Variants of a nanobody against a CheY-like chemotaxis protein from Paraburkholderia

The target is a CheY-like chemotaxis protein from Paraburkholderia, and the binder is a nanobody; residues are numbered sequentially along each chain.

Target sequence: MEPGTDIQGRRVLIVEDDFVVAQALCGLIEDAGAKVIGPIGWLDEALAYVRSNEDKFDSAVLDVNLHGEKSYAIADWLVERNVRFVFTTGYGADALDPAYASYPRCEKPFDPHVLFRAIASRAP

Starting nanobody sequence: QVQLVESGGGLVQPGGSLRLSCAASGFTDDDYSLGWFRQDPGKEREFVAALSVRYGLTAYADSVKGRFTISRDNAKNTLYLQMNNPKPEDTAVYYCARGRSYWIRQMPNGETYWGQGTQVTVSS

Computed backbone of the complex, before any changes:
């Protein structure tokens, strides 16, 4: 087990509009011993979900673009509640707004070490 | 024009193998997935496996993991489904599909292209 990548027992919300990408994330997360919440593919549905179900998950994987809309409102909600998350981006095309550039990011197709470290427990 | 043509269906014995092919043409970009779905009469189409063309990610339904393998020959634009150790419950019409957001709890939205289907029958 690489240090800082243990997500066993975590409850991970997946917000992703690409079917295959979402299913691949589900597989990675479940194979590592965590529970998947979602996946949810639309911005408005994801916002409604987090606002009504904030105790159902403890971390999130968040696509930057959801059918052409930025997911920043979800990120803002997560930051306010101190929920760990990672943005996912496509090849080179999905520049984060400078206001969000300091948050963890994982480029598709995912490096599991980068992904898990971003949402794992704070040790090390 | 997007065109999807399945072949390779037929009768197979339990524990045997069968390989389905899908000749895919008419695409203008790579930001899509190619996949296999299957359908029993009177039921909704069920996800089997898919592959993201841009990212090379793959996804499988739980019921076929470890038994079926999706792959693509980029030079020939041909999608394959290798069906090892098929079971009677795998009997269905198998469809090749091209799309992006066709996953959640229902059939994909209107930008999904489907082939005509190929029958697979696993003898009991």
């Amino acid at each position: 087990m690489e240090p800082g990548t243990d997500i066993q027992g975590r409850r991970v919300l997946i917000v992703e509009d690409d079917f295959v990408v979402a299913q691949a994330l589900c597989g990675l997360i479940e194979d590592a011993g965590a529970k998947v919440i979602g996946p949810i593919g639309w911005l408005d549905e994801a916002l409604a979900y987090v606002r009504s179900n904030e105790d159902k998950f403890d971390s999130a994987v968040l696509d930057v673009n959801l059918h052409g809309e930025k997911s920043y409102a979800i990120a803002d909600w997560l930051v306010e509640r101190n929920v760990r998350f990672v943005f996912t981006t496509g090849y080179g095309a999905d520049a984060l707004d400078p206001a969000y550039a300091s948050y963890p990011r994982c480029e598709k197709p995912f490096d599991p070490h980068v992904l898990f470290r971003a949402i794992a427990s704070r040790a090390p | 024009q997007v065109q999807l043509v399945e072949s390779g269906g037929g009768l197979v014995q339990p524990g045997g193998s069968l390989r389905l092919s899908c000749a895919a043409s008419g695409f203008t970009d790579d930001d899509y997935s190619l996949g296999w779905f299957r359908q029993d009469p009177g039921k909704e189409r069920e996800f089997v496996a898919a592959l993201s063309v841009r990212y090379g990610l793959t996804a499988y339904a739980d019921s076929v993991k470890g038994r079926f393998t999706i792959s693509r020959d980029n030079a020939k634009n041909t999608l394959y489904l290798q069906m090892n150790n098929p079971k009677p419950e795998d009997t269905a019409v198998y469809y090749c599909a091209r799309g992006r957001s066709y996953w959640i709890r229902q059939m994909p939205n209107g930008e999904t292209y489907w082939g005509q289907g190929t029958q697979v029958t696993v003898s009991s």

The structures and the changes in binding reported here are alike the output of computational models, not laboratory observations.

The first variant carries L57V + S101D. In the starting nanobody, which is the first working design, Leu57 in CDR2 lies against the target's Val21, Ala24, Pro109 and Phe110, while Ser101 in CDR3 only just reaches the target's Asp17 and His67. Following L57V + S101D, this binder is predicted to bind the target much less tightly, and the working design is unchanged. The model offers no dependable placement for the variant, so its new contacts cannot be read. One plausible handicap is the negative charge that Asp101 brings near the target's Asp17.

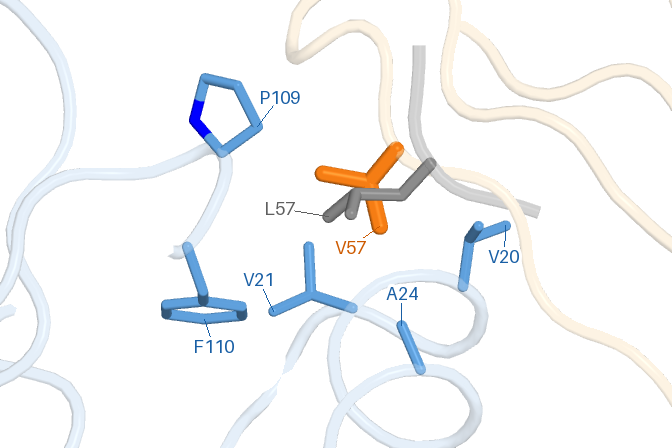
Close-up of L57V, with the old side chain in gray, the new one in orange and the target's Val20, Val21, Ala24, Pro109 and Phe110 in blue. In every panel, a dashed line is a polar contact in that particular model; only those that persist from model to model count as bonds in the text.

The second variant carries S52F + R100I. Ser52 in CDR2 sits on the target's Val20. Arg100 in CDR3 forms salt bridges with the target's Asp17 and Asp18, and its backbone hydrogen-bonds with that of Phe19. S52F + R100I on the target: probable impairment, and a large one by the model's estimate, so the starting nanobody remains the working design. Again the predicted pose is too uncertain to interpret. Isoleucine has no charge to offer the two aspartates, which may account for part of the loss.

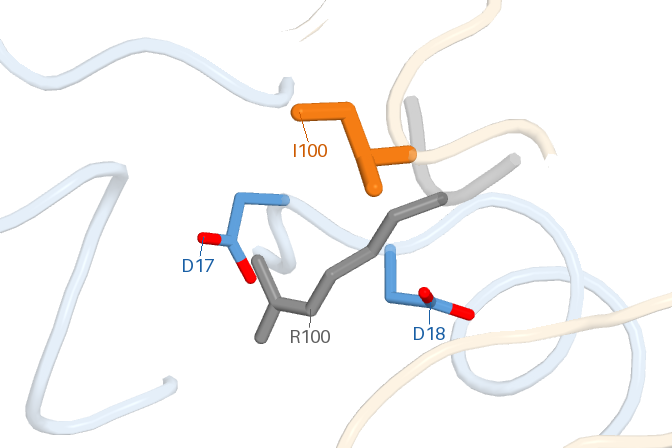
Close-up of R100I, with the target's Asp17 and Asp18.

The third variant carries A59K + N109L. Ala59 in CDR2 rests on the target's Gln23, and Asn109 in CDR3 makes only marginal contact with the target's Trp42. In comparison to the working design, the binder carrying A59K + N109L shows a large predicted loss of affinity for the target, and it is set aside. The modelled placement is unreliable, so no contacts can be assigned to either new residue. The long lysine may crowd a spot that suits a small alanine, though the pair does not show which replacement matters.

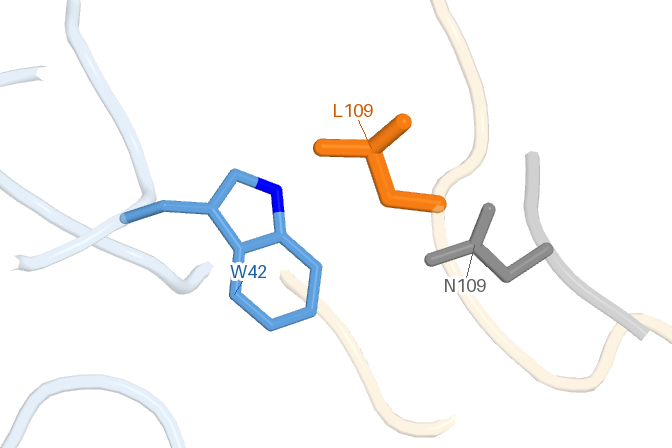
Close-up of N109L, the variant laid onto the earlier design's pose, with the target's Trp42.

The fourth variant carries S52W + W103Y. Ser52 lies on the target's Val20 as before, and Trp103 in CDR3 covers the target's Phe19 and Pro39. Following S52W + W103Y, this binder is expected to bind the target far less tightly; the working design stays as it was. Here too the model fails to settle on a trustworthy pose. Tryptophan is much larger than serine and may not fit where Ser52 meets Val20.

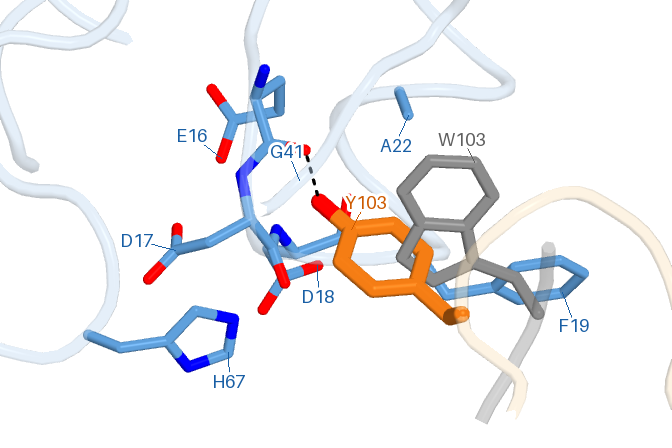
Close-up of W103Y, with the target's Glu16, Asp17, Asp18, Phe19, Ala22, Gly41 and His67.

The fifth variant carries L51F + R100K. Leu51 in CDR2 makes slight contact with the target's Val20, and Arg100 holds the salt bridges to the target's Asp17 and Asp18. L51F + R100K on the target: probable impairment, in the model's view, and the working design is kept. Phe51 touches Val20 no more firmly than leucine did, and Lys100 has no lasting contact. Elsewhere, the binder's Lys65 gains a salt bridge with the target's Asp31, while its Asp62 comes near the like-charged Glu30. The likely cost is the loss of Arg100's charge pairing, which lysine does not recover in this pose despite its positive charge.

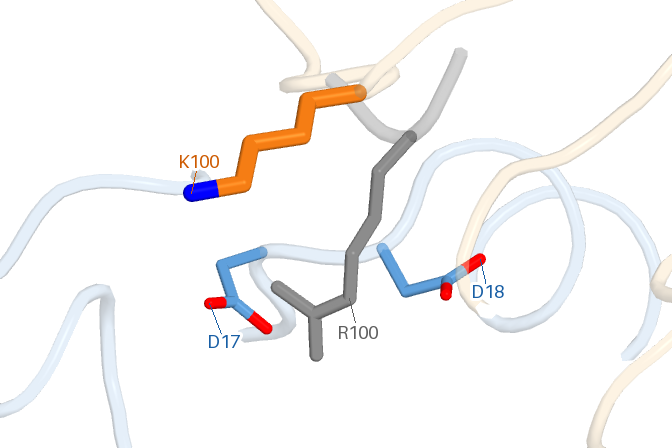
Close-up of R100K, with the target's Asp17 and Asp18.

The sixth variant carries G99I + W103R. Gly99 in CDR3 has no stable contact with the target, and Trp103 covers the target's Phe19 and Pro39. In comparison to the working design, the binder carrying G99I + W103R shows a predicted gain in affinity for the target, and it becomes the new working design. The pose shifts. Ile99 now lies on Phe19, and Arg103 lies against Trp42 and forms a salt bridge with Glu45. Nearby, the binder's Phe37 reaches Phe19, Ser101 hydrogen-bonds to His67, and the side chain of Tyr102 hydrogen-bonds to the backbone of Glu16. Pairing a positive charge with Glu45 probably helps, but the two replacements are not separated.

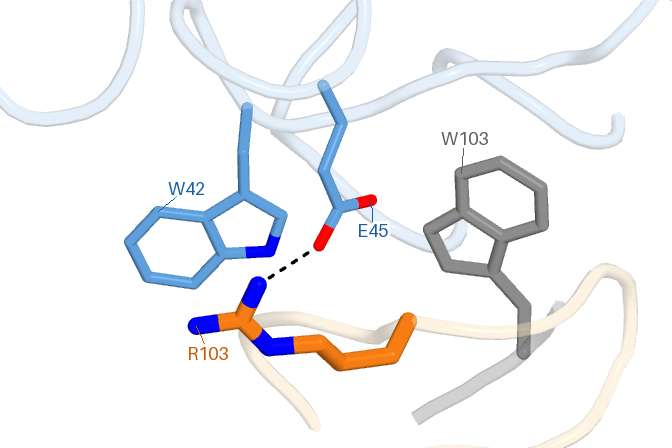
Close-up of W103R, the old binder laid onto the new pose, with the target's Trp42 and Glu45.

The seventh variant carries Q106V + M107F on this new working design. Both positions are in CDR3 and both make only light contact, Gln106 with the target's Phe19 and Gln23, Met107 with Phe19. Following Q106V + M107F, this binder is predicted to bind the target less tightly, so the working design does not change. Phe107 does settle on Phe19, but Val106 has no stable contact and the pose moves. The binder's Ala50 gains Phe19, and its Asp31 hydrogen-bonds to His67 while nearing the like-charged Asp17. Ser33 loses Val20, and Leu57 loses Val21 and Ala24. That lost hydrophobic contact at Leu57 may outweigh what Phe107 adds.

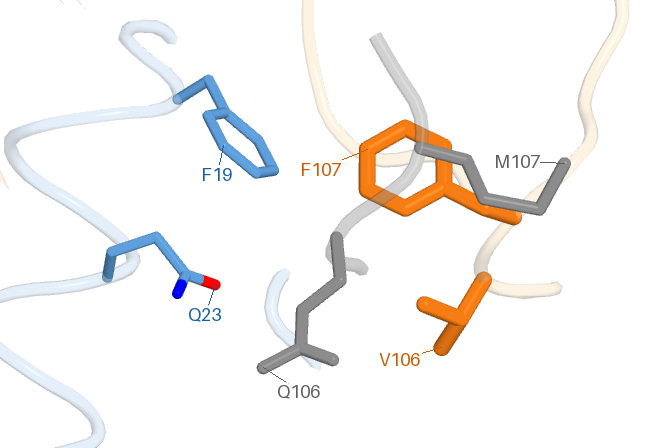
Close-up of M107F and Q106V, with the target's Phe19 and Gln23.

The eighth variant carries S33D + R54F. Ser33 in CDR1 sits on the target's Val20, and Arg54 in CDR2 lies against the target's Tyr91. S33D + R54F on the target: probable impairment, modelled as large, and the variant is dropped. Asp33 keeps Val20 but stands close to the target's Asp18, and Phe54 finds no stable partner. The pose shifts, costing Ser101 its hydrogen bond to His67 and Tyr102 its contact with Asp18 and its hydrogen bond to the backbone of Glu16. Repulsion between Asp33 and Asp18 is a reasonable suspect.

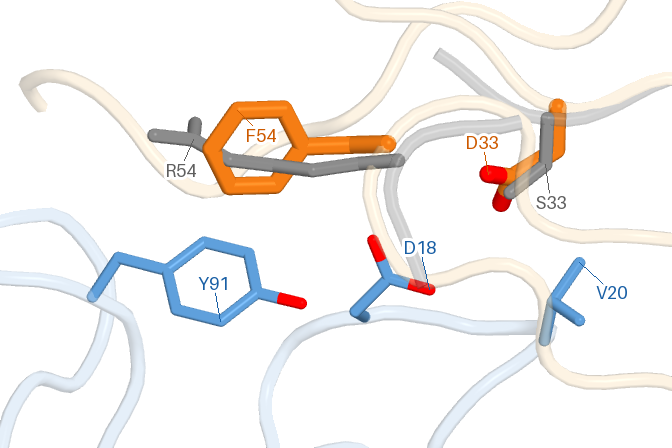
Close-up of S33D and R54F, with the target's Asp18, Val20 and Tyr91.

The ninth variant carries I99V + R100L. Ile99 lies on the target's Phe19, whereas Arg100, since the pose shifted, only grazes Asp17, Asp18 and Phe19. In comparison to the working design, the binder carrying I99V + R100L shows a predicted loss of affinity for the target and is not carried forward. Val99 stays on Phe19, Leu100 lies on Trp42, and the binder's Ile104 gains Ile40 and Glu45. Against this, Ser33 leaves Val20, and Tyr102 loses both Asp18 and its hydrogen bond to the backbone of Glu16. The added hydrophobic contacts apparently do not repay the lost polar one.

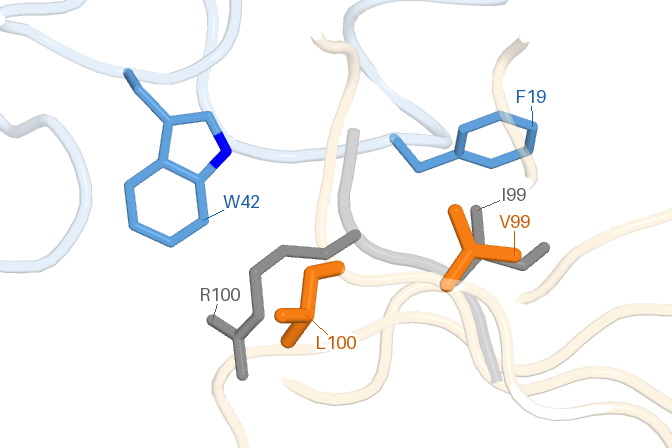
Close-up of R100L and I99V, the old binder laid onto the new pose, with the target's Phe19 and Trp42.

The tenth variant carries S52G + R105K. Ser52 sits on the target's Val20, and Arg105 in CDR3 lies on Cys26 and Pro39 and forms a salt bridge with Glu30. Following S52G + R105K, this binder is expected to bind the target less tightly, and the working design holds its place. Gly52 only skims Val20, and Lys105 makes no stable contact. The pose shifts: Asp31 nears Asp17 and hydrogen-bonds to His67, Ala50 reaches Phe19, Ser33 loses Val20, and Leu57 loses Val21 and Ala24. Losing the salt bridge to Glu30 probably hurts, even though lysine carries the same charge as arginine.

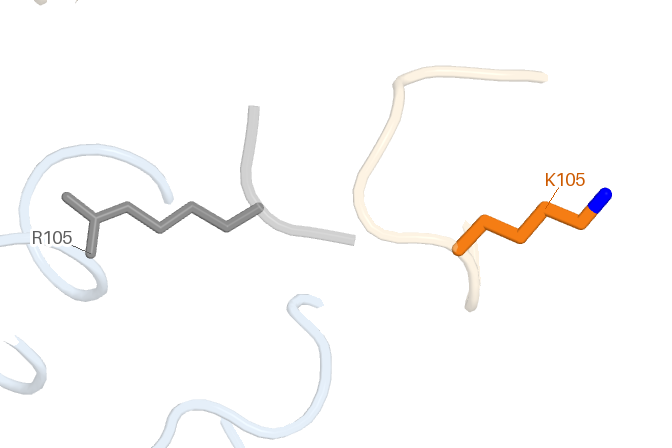
Close-up of R105K, the old binder laid onto the new pose, where no target residue is close enough to be drawn.

The eleventh variant carries R103L + R105N. Arg103 lies against the target's Trp42 and pairs with Glu45; Arg105 lies on Cys26 and Pro39 and pairs with Glu30. R103L + R105N on the target: probable impairment, and a severe one by prediction, so the working design stands. Leu103 only brushes Pro39, and Asn105 has no stable contact. Ala50 gains Phe19, Tyr55 gains Asp18 and Ser101 gains Trp42, but Leu57 loses Ala24, Ser101 loses its hydrogen bond to His67, and Tyr102 loses Asp18. The simplest reading is that two acidic target residues have lost their positive partners.

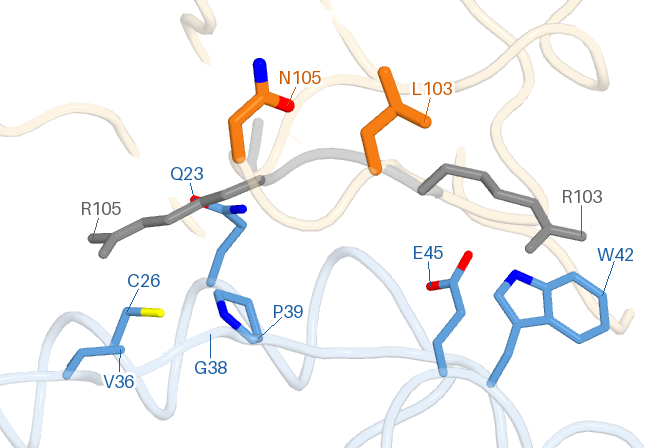
Close-up of R105N and R103L, with the target's Gln23, Cys26, Val36, Gly38, Pro39, Trp42 and Glu45.

The twelfth variant carries I99L + Y102M. Ile99 lies on the target's Phe19. Tyr102 in CDR3 touches Asp17, Asp18, Phe19, Ala22, Pro39 and Gly41; its side chain hydrogen-bonds to the backbone of Glu16, and its own backbone hydrogen-bonds to Trp42. In comparison to the working design, the binder carrying I99L + Y102M shows a loss of affinity for the target in the model, and the working design is retained. Leu99 keeps Phe19, but Met102 touches only Phe19. Ile104 gains Pro39, while Phe37 loses Phe19, Ser101 loses His67 and Arg105 loses Cys26. Methionine lacks tyrosine's hydroxyl group, a likely reason for the lost side-chain hydrogen bond.

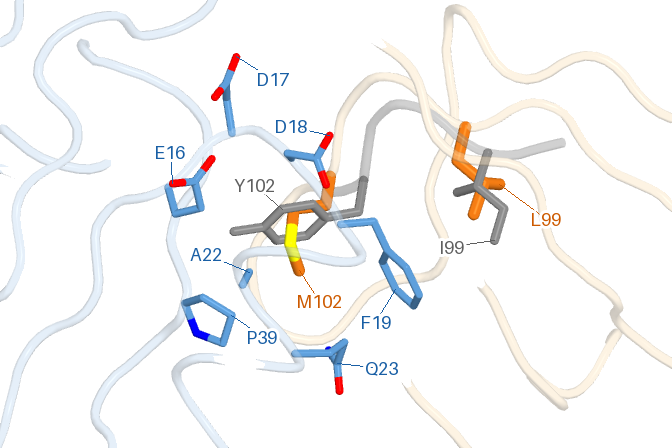
Close-up of Y102M and I99L, with the target's Glu16, Asp17, Asp18, Phe19, Ala22, Gln23 and Pro39.

The thirteenth variant carries Y102G + R105F, which replaces the same broad tyrosine contact and the arginine paired with the target's Glu30. Following Y102G + R105F, this binder is predicted to bind the target less tightly; the working design is unchanged. Gly102 lies only loosely near Gly41, Trp42 and Glu45, and Phe105 has no stable contact. In the shifted pose, Asp31 nears Asp17 and hydrogen-bonds to His67, and Ala50 gains Phe19, but Ser33 loses Val20, Phe37 loses Phe19 and Tyr55 loses Tyr91. Glycine has no side chain with which to replace tyrosine's contacts, a probable part of the cost.

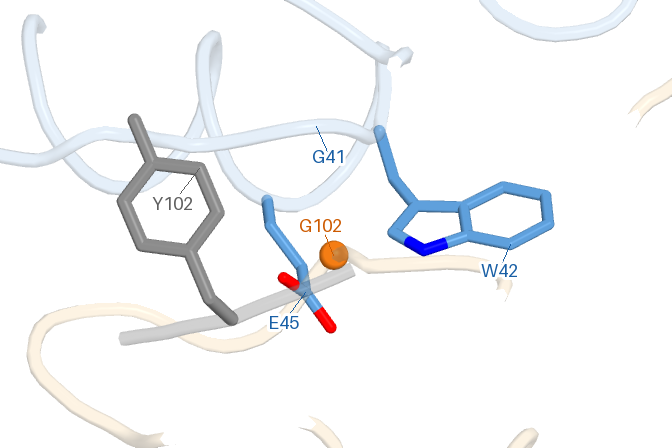
Close-up of Y102G, the old binder laid onto the new pose, with the target's Gly41, Trp42 and Glu45.

The fourteenth variant carries S33N + S101G. Ser33 sits on the target's Val20, and Ser101 hydrogen-bonds to His67. S33N + S101G on the target: probable improvement, according to the model, and this variant becomes the working design. Asn33 keeps Val20 and adds hydrogen bonds to Asp18 and to the backbone of Val20. Gly101 has no stable contact, Tyr102 loses Gly41 and its backbone hydrogen bond to Trp42, and Asp31 comes near the like-charged Asp18. The polar, uncharged asparagine plausibly suits this spot, although the effect of S101G is not isolated.

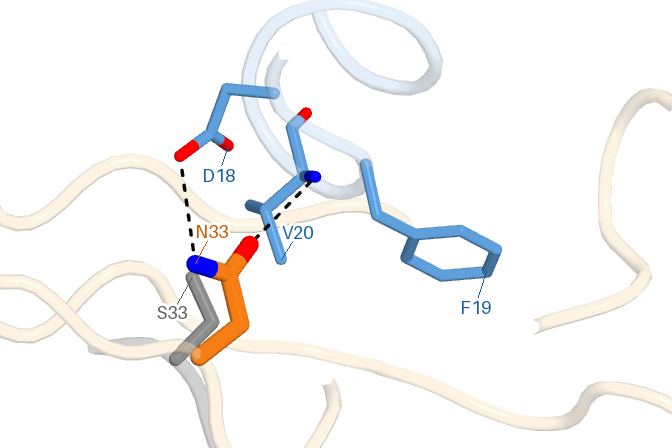
Close-up of S33N, with the target's Asp18, Phe19 and Val20.

The fifteenth variant carries L57P + A59G. Leu57 lies against the target's Val21, Ala24, Pro109 and Phe110, and Ala59 rests on Gln23. In comparison to the working design, the binder carrying L57P + A59G shows a large predicted loss of affinity for the target, and it is not adopted. Pro57 touches Val20 instead, and Gly59 only grazes that same residue. The pose shifts, Tyr102 loses Asp17 and Asp18, and Asp31 moves away from Asp18. The loss of leucine's broad hydrophobic contact is the likeliest explanation.

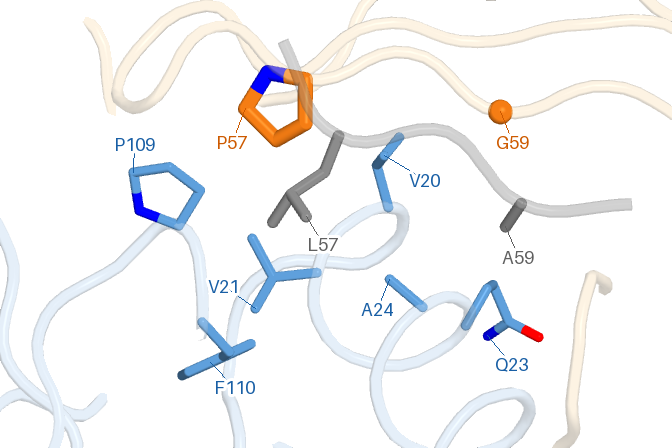
Close-up of L57P and A59G, with the target's Val20, Val21, Gln23, Ala24, Pro109 and Phe110.

The best design overall is therefore the one carrying G99I + W103R + S33N + S101G. It is predicted to bind far more tightly than the starting nanobody, with moderate confidence in its modelled interface.

Best nanobody sequence: QVQLVESGGGLVQPGGSLRLSCAASGFTDDDYNLGWFRQDPGKEREFVAALSVRYGLTAYADSVKGRFTISRDNAKNTLYLQMNNPKPEDTAVYYCARIRGYRIRQMPNGETYWGQGTQVTVSS

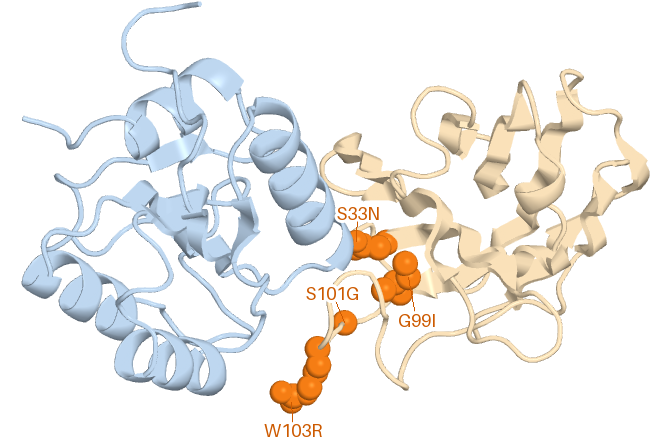
The whole final complex, with the target in pale blue, the binder in pale orange and the side chains that differ from the start as orange spheres.

Every variant pairs two replacements, so the lessons for single positions remain tentative. The predictions favor positive charge in CDR3 opposite the target's acidic residues: Arg103 for Glu45 and Arg105 for Glu30. Lysine, asparagine and phenylalanine at 105 all lose the contact. Tyr102 appears valuable for combining broad contact with a hydrogen bond to the backbone of Glu16, which neither methionine nor glycine keeps. Position 99 suits a hydrophobic side chain on Phe19; valine and leucine keep that contact, yet the variants containing them are predicted to be weaker. Every replacement of Arg100 also accompanies a loss, but its contacts are slight after the pose shift, so its role there is unclear.

In CDR1 and CDR2, the predictions favor asparagine at 33, leucine at 57 against the patch of Val21, Ala24, Pro109 and Phe110, and small residues at 52 and 59, with serine and alanine faring better than either bulkier residues or glycine. What to avoid is added negative charge near Asp17 and Asp18, large aromatic residues at 52, and the loss of the arginines at 103 and 105.